Researcher: The target is a bacterial SRPBCC domain-containing protein, or possibly one domain of it.

Its sequence: MLEIAHRIGIKAPVAQVYQALATPEGVAGWWTEETDGDRHPGGILQLRFTANGEDRGAMQMKLRELQPSSLVLWEVLARPPEWTGTHIRFALHQEGEYSIVLFTHDGWGERAEFIRHCNTKWAMFLMSLKSLLETGSGQPSPRDIKIDEWN

The starting minibinder, 90 residues long: QDEIDELAEEFAEELAADLNPDFGPDAEWFARTLKNLLKRGGDGDIDEDDIRRAKRFISFVAGENDEAAEKFEKFLEKVAEAKKKKKEKQ

This is the structural model for those sequences.
């Protein structure tokens, strides 16, 4: 089974890193501005990606596990087809001044070039998360860097 | 310029102090980050994008908080008054 895995350190309180991952307002600051939904276990985040005025479709994430300051686990319920049924996990712990995020995205059903694209985009969005928490401003969609025809 | 920066600093510190009810968010981190966000316009100017980003950041930290929203609106009124004085001086 293929997985995408990253490690990043963020100079911000771990509780606030958790909030950035566990709430619609937080996610809107680093991943996509059009984020809405719930903030409780079992709830749904709804996300839309827009580029150049074009709607790229809506995603739905189930908030499978929310452990304050420790773990955020999403299950992808819808969109894109390659992501459906996959899991996105953010595990958090403190190392000195850094809140460490251990990121995984796994459960991929195919070995498409698309996974390589997502690997790069995840690294970029994790840097966006770091920027949000260290400076107050991230680079969520539609302000994210476009890397190829897939966005 | 300097007046708007001072308003942003005072607002960020005041709000951070109000939002630290237990051993909650690092008040120093919140105040510093919010202050920097409100000064992004260069020369102390705050534009519509700065306001939108600041509202989102406050909501992210405080959730749905009527007191924080009211304090932010009062801050924006003070900024508007300071901008009016700056314009009249020029």
């Amino acid at each position: 089974m293929l997985e995408i895995a990253h490690r990043i350190g963020i100079k911000a309180p771990v509780a606030q890193v958790y909030q950035a991952l566990a709430t619609p307002e937080g996610v809107a600051g680093w991943w996509t501005e059009e984020t809405d939904g719930d903030r409780h276990p079992g709830g749904i985040l709804q996300l839309r990606f827009t580029a150049n005025g074009e709607d790229r479709g809506a995603m739905q994430m189930k908030l499978r596990e929310l452990q304050p300051s420790s773990l955020v686990l999403w299950e992808v319920l819808a969109r894109p087809p390659e992501w459906t049924g996959t899991h996105i996990r953010f595990a958090l712990h403190q190392e000195g001044e850094y809140s460490i995020v251990l990121f995984t995205h796994d459960g991929w059903g195919e070995r498409a070039e698309f996974i390589r694209h997502c690997n790069t985009k995840w690294a970029m969005f994790l840097m966006s998360l770091k920027s949000l928490l260290e400076t107050g401003s991230g680079q969520p969609s539609p302000r994210d860097i476009k890397i190829d025809e897939w966005n | 310029q300097d007046e708007i920066d001072e308003l942003a600093e005072e607002f960020a510190e005041e709000l951070a102090a109000d939002l630290n009810p237990d051993f909650g968010p690092d008040a120093e981190w919140f105040a510093r980050t919010l202050k920097n966000l409100l000064k992004r316009g260069g020369d102390g100017d705050i534009d519509e994008d700065d306001i939108r980003r600041a509202k989102r950041f406050i909501s992210f930290v405080a959730g749905e908080n009527d007191e924080a929203a009211e304090k932010f609106e009062k801050f924006l009124e003070k900024v508007a008054e300071a901008k009016k004085k700056k314009k009249e001086k020029q």

Where is the site?

Modeller: All structures and outcomes here are computed predictions, and real binding may differ. The site includes target loop residues A12 and P13, helical surfaces around Q16–G29 and L132–T135, and loop residues G136 and S137. Each variant is compared with the parent sequence, the best design so far.

Researcher: F60, in binder helix 3, rests against target Q19, A20, G26 and L133. Is binding enhanced by the F60K replacement?

Modeller: No, predicted binding is diminished, and no reliable pose emerges. Lysine probably puts a charge where the ring covered nonpolar surface.

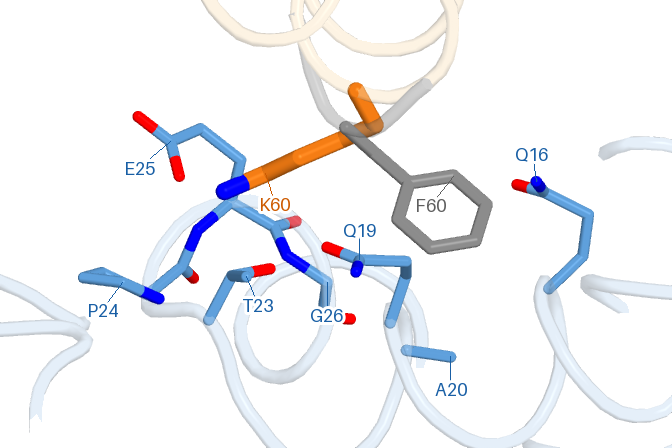
F60K overlaid on the parent pose near target Q19, A20 and G26, with the old side chain gray, the new one orange and target residues blue. Dashes in these pictures mark polar contacts in a single prediction; the discussion ignores those that don't recur across predictions.

Researcher: Is the uncharged F60Q, at that same patch, deleterious to binding?

Modeller: Yes, it is predicted to be deleterious, with an uncertain pose. Even a neutral amide may be too polar here.

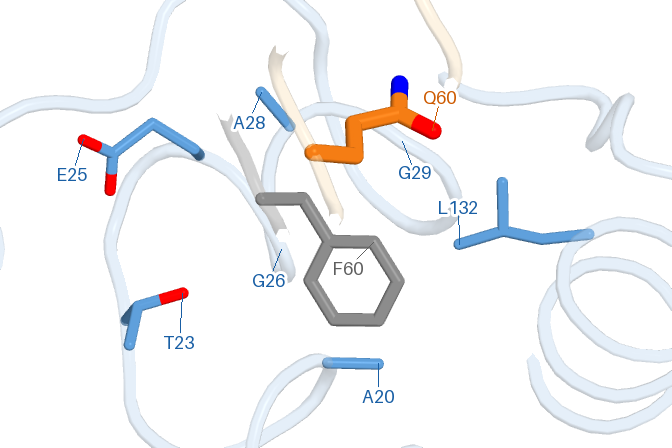
F60Q beside target A20, E25 and G26.

Researcher: T33, in binder helix 2, touches target T135, while the binder's loop residue I46 and helix 3 residue D49 make no lasting contact. Does T33N/I46L/D49R bind more tightly than the parent sequence?

Modeller: No; modelled binding is weaker. Without a dependable pose, the three effects cannot be separated.

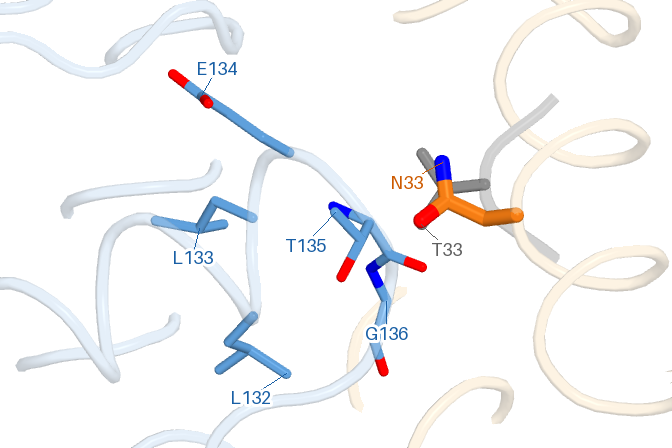
T33N overlaid on the parent pose near target L133, T135 and G136.

Researcher: F57, in binder helix 3, lies against target G136. Does F57Y enhance binding?

Modeller: No, it is expected to diminish binding, and the placement is unclear. The added hydroxyl may lack room or a hydrogen-bond partner.

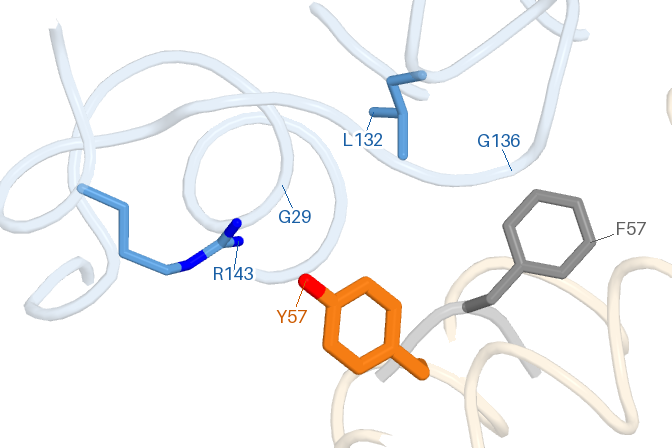
F57Y with target L132, G136 and R143.

Researcher: Binder loop residue D26 leans on target P13. Is D26A deleterious?

Modeller: Yes, in the prediction, which gives no settled pose. Aspartate may help shape the loop leading into helix 2, as it often does near helix starts.

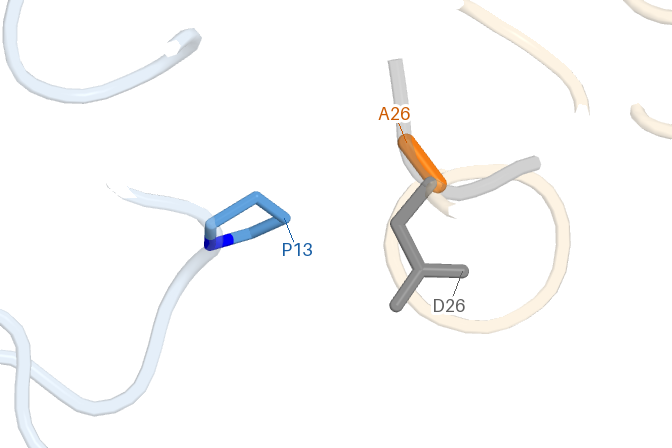
D26A beside target P13.

Researcher: P25N/F57S/V61T changes the ring against target G136, plus two binder residues without steady contacts, P25 in a loop and V61 in helix 3. Does it bind more tightly?

Modeller: No; computed binding is weaker and the pose unresolved. Losing nonpolar bulk from helix 3 or proline's loop rigidity could contribute.

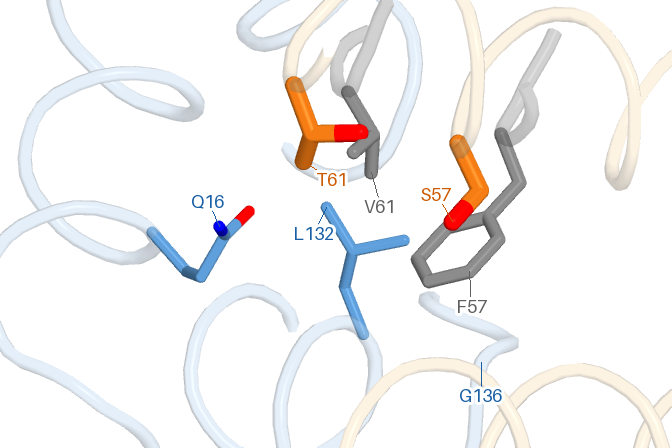
F57S and V61T with target Q16, L132 and G136.

Researcher: Binder D26 meets target P13, binder R53 in helix 3 grazes target S137, and binder F60 covers the patch around target A20. Is binding enhanced by D26S/R53K/F60L?

Modeller: No, it is predicted to be diminished, with no trustworthy pose. Losing aspartate may matter, as with D26A, so leucine at 60 cannot be judged alone.

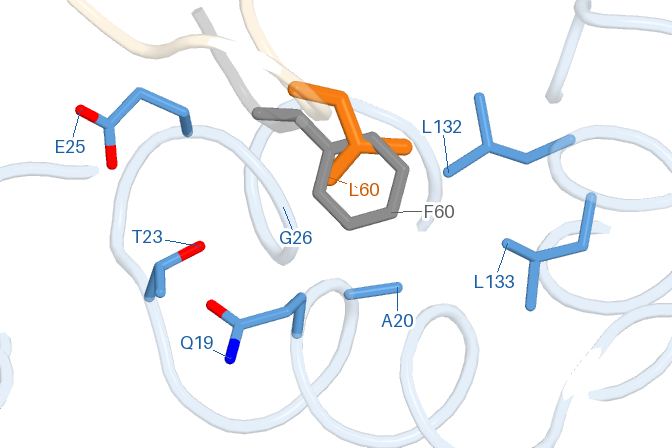
F60L among target Q19, A20, G26 and L133.

Researcher: W29, in binder helix 2, contacts target A12, P13, Q16 and L133, and hydrogen-bonds to the L133 backbone. Binder L37, in that helix, meets target G136. Is D26V/W29M/L37Q, which also changes the aspartate beside target P13, deleterious?

Modeller: Yes, it is modelled as deleterious, and its position is uncertain. Methionine cannot donate tryptophan's hydrogen bond, though any of the replacements could be responsible.

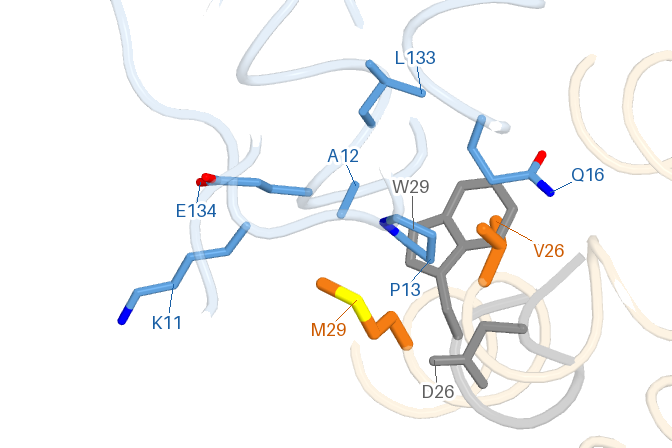
W29M and D26V near target A12, P13, Q16 and L133.

Researcher: Does W29D, changing only that tryptophan, give tighter binding?

Modeller: No; predicted binding is weaker, without a clear pose. A short carboxylate probably cannot cover the same surface, nor donate a hydrogen bond to a backbone carbonyl.

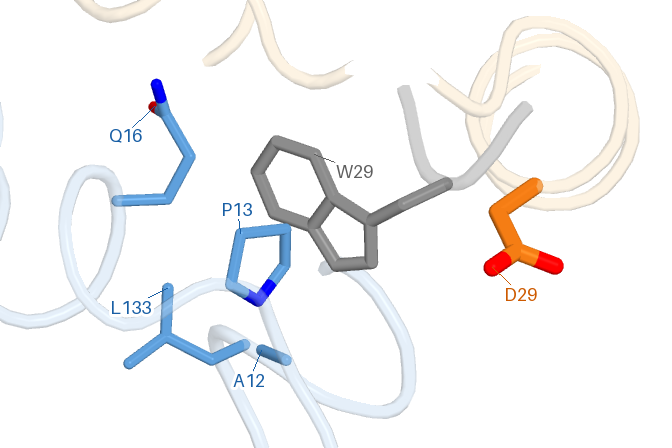
W29D overlaid on the parent pose beside target A12, P13, Q16 and L133.

Researcher: W29L keeps that position nonpolar. Paired with S59F, at a binder helix 3 position with no persistent contact, does it enhance binding?

Modeller: No, computed binding is diminished and the pose doubtful. Hydrophobicity alone may not suffice at 29, although S59F could also be costly.

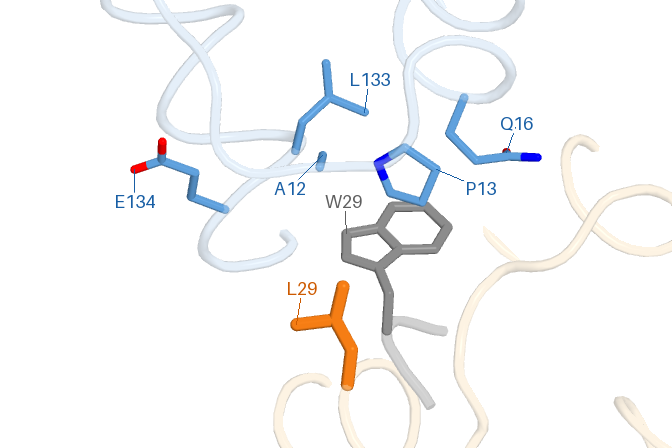
W29L overlaid on the parent pose near target P13, Q16 and L133.

Researcher: W29T/V61S alters the same tryptophan and binder V61, which lacks a steady contact. Is it deleterious?

Modeller: Yes, it is expected to be, and no convincing pose appears. Threonine is probably too short to span target P13 and L133; the effect of V61S is not isolated.

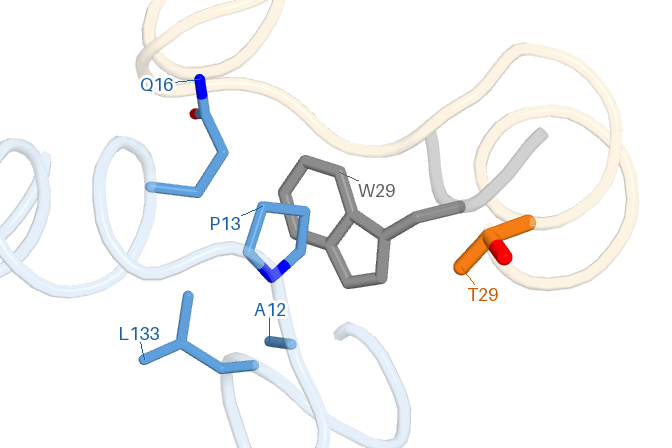
W29T overlaid on the parent pose with target A12, P13, Q16 and L133.

Researcher: D18, in binder helix 1, has no sustained target contact. Does D18E bind more tightly than the parent sequence?

Modeller: Yes, it is predicted to bind more tightly and becomes the parent sequence. E18 makes no steady contact either. Elsewhere, binder N36 now touches target T135 and hydrogen-bonds to the target E134 backbone, while binder E64 approaches the like-charged target E25. The effect may be indirect, since glutamate favors helices more than aspartate does.

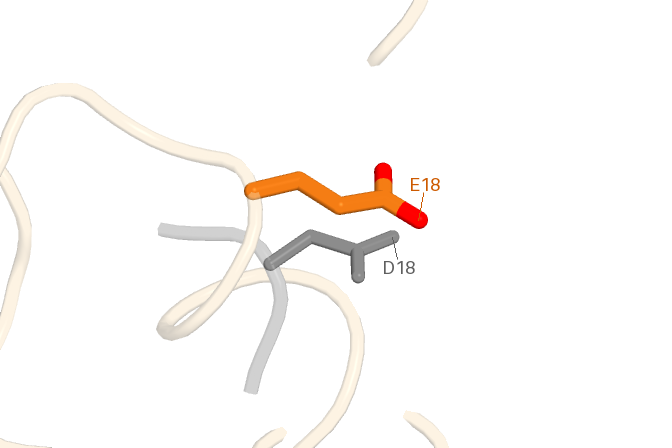
D18E, with no target residue close enough to be drawn.

Researcher: N36, in binder helix 2, has those contacts, binder F57 meets target G136, and binder F60 now touches target Q19, A20, E25, G26 and L133. Is N36I/F57L/F60M deleterious?

Modeller: No; it is predicted to be highly advantageous, and all three replacements are carried forward. I36 keeps target T135 but loses the hydrogen bond, L57 only brushes target L132 and G136, and M60 covers target Q19, A20 and G26.

Binder T33 gains target G136, and binder R53 rests on and hydrogen-bonds to target S137. Binder R56 loses target E33, and binder E64 is no longer close to target E25. Slimmer nonpolar side chains may let helix 3 settle better, but no single replacement can take the credit.

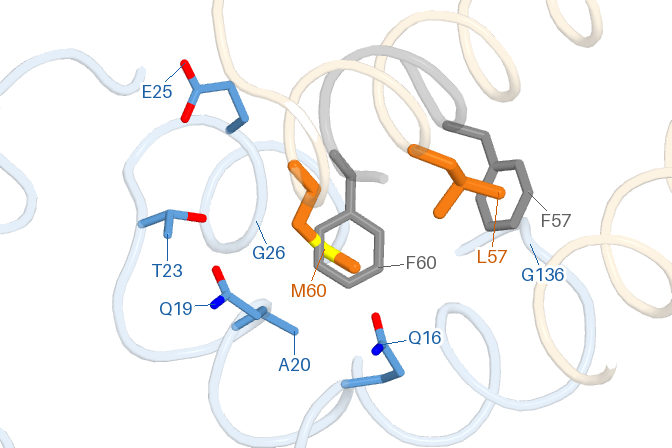
F60M and F57L with target Q19, A20, G26 and G136.

Researcher: Binder loop residue F23 has no lasting contact, and binder I36 touches target T135. Is binding enhanced by F23S/I36N?

Modeller: Yes, modelled binding is enhanced, making this the parent sequence. S23 forms a backbone hydrogen bond to target Q19, while the restored N36 only skims target E134 and T135. Serine may let the loop approach more closely. Isoleucine at 36 appears dispensable, though neither replacement is isolated.

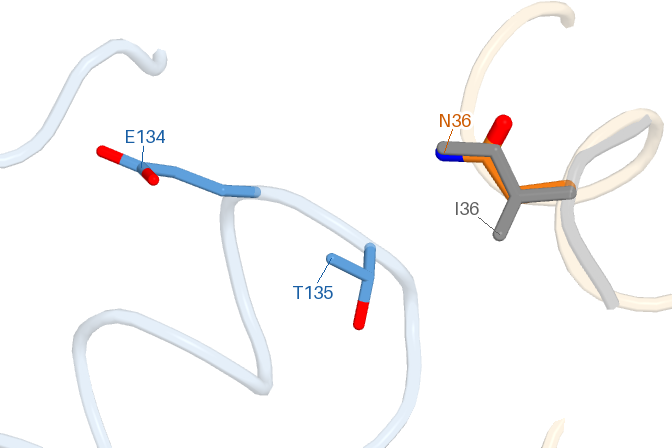
I36N beside target E134 and T135.

Researcher: Binder T33 contacts target T135 and G136. Binder R53 lies against and hydrogen-bonds to target S137, near the like-charged target R143, and binder L57 grazes target L132 and G136. Does T33N/R53K/L57N bind more tightly?

Modeller: No; predicted binding is weaker. N33 keeps its predecessor's contacts and adds a hydrogen bond to the target L133 backbone, and N57 adds one to the target G136 backbone. K53 retains the hydrogen bond and the nearby positive charge but loses the packing, and binder S23 loses its bond to target Q19. The new bonds may not repay those losses and the cost of stripping water from the amides.

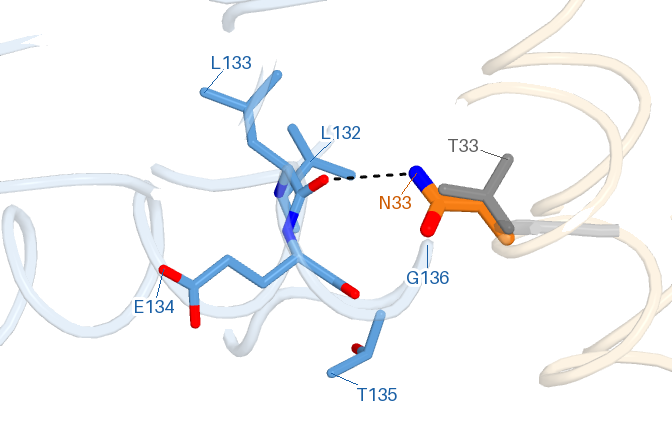
T33N with target L133, T135 and G136.

Researcher: Which design is best overall?

Modeller: The one carrying D18E, F23S, F57L and F60M, with N36 restored. It is predicted to bind far better than the start, with a confidently modelled interface.

Its sequence: QDEIDELAEEFAEELAAELNPDSGPDAEWFARTLKNLLKRGGDGDIDEDDIRRAKRLISMVAGENDEAAEKFEKFLEKVAEAKKKKKEKQ

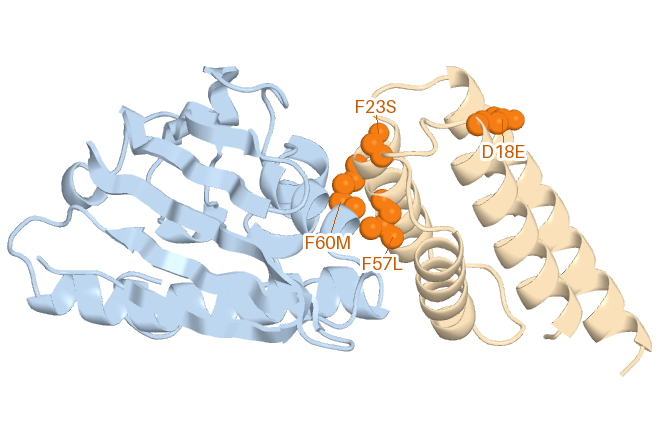
The whole final complex, with the target pale blue, the binder pale orange and side chains that differ from the start as orange spheres.

Researcher: What does this target want from a binder?

Modeller: The predictions favor tryptophan at binder position 29, covering target A12, P13 and Q16 and hydrogen-bonding to the L133 backbone. They favor nonpolar side chains at 57 and 60, with leucine and methionine supported as a combination, and aspartate at 26 against target P13.

Around these, binder T33 and L37 cover the target's T135–G136 stretch, and binder R53 engages target S137. Binder R56 and S59 meet target E25, and binder S23 and S59 make backbone hydrogen bonds to target Q19 and R39, respectively. Glutamate at 18 seems to help indirectly.

The predictions disfavor lysine or glutamine at 60, tyrosine at 57, and every variant here that replaces binder W29 or D26. Extra hydrogen bonds alone do not ensure tighter predicted binding.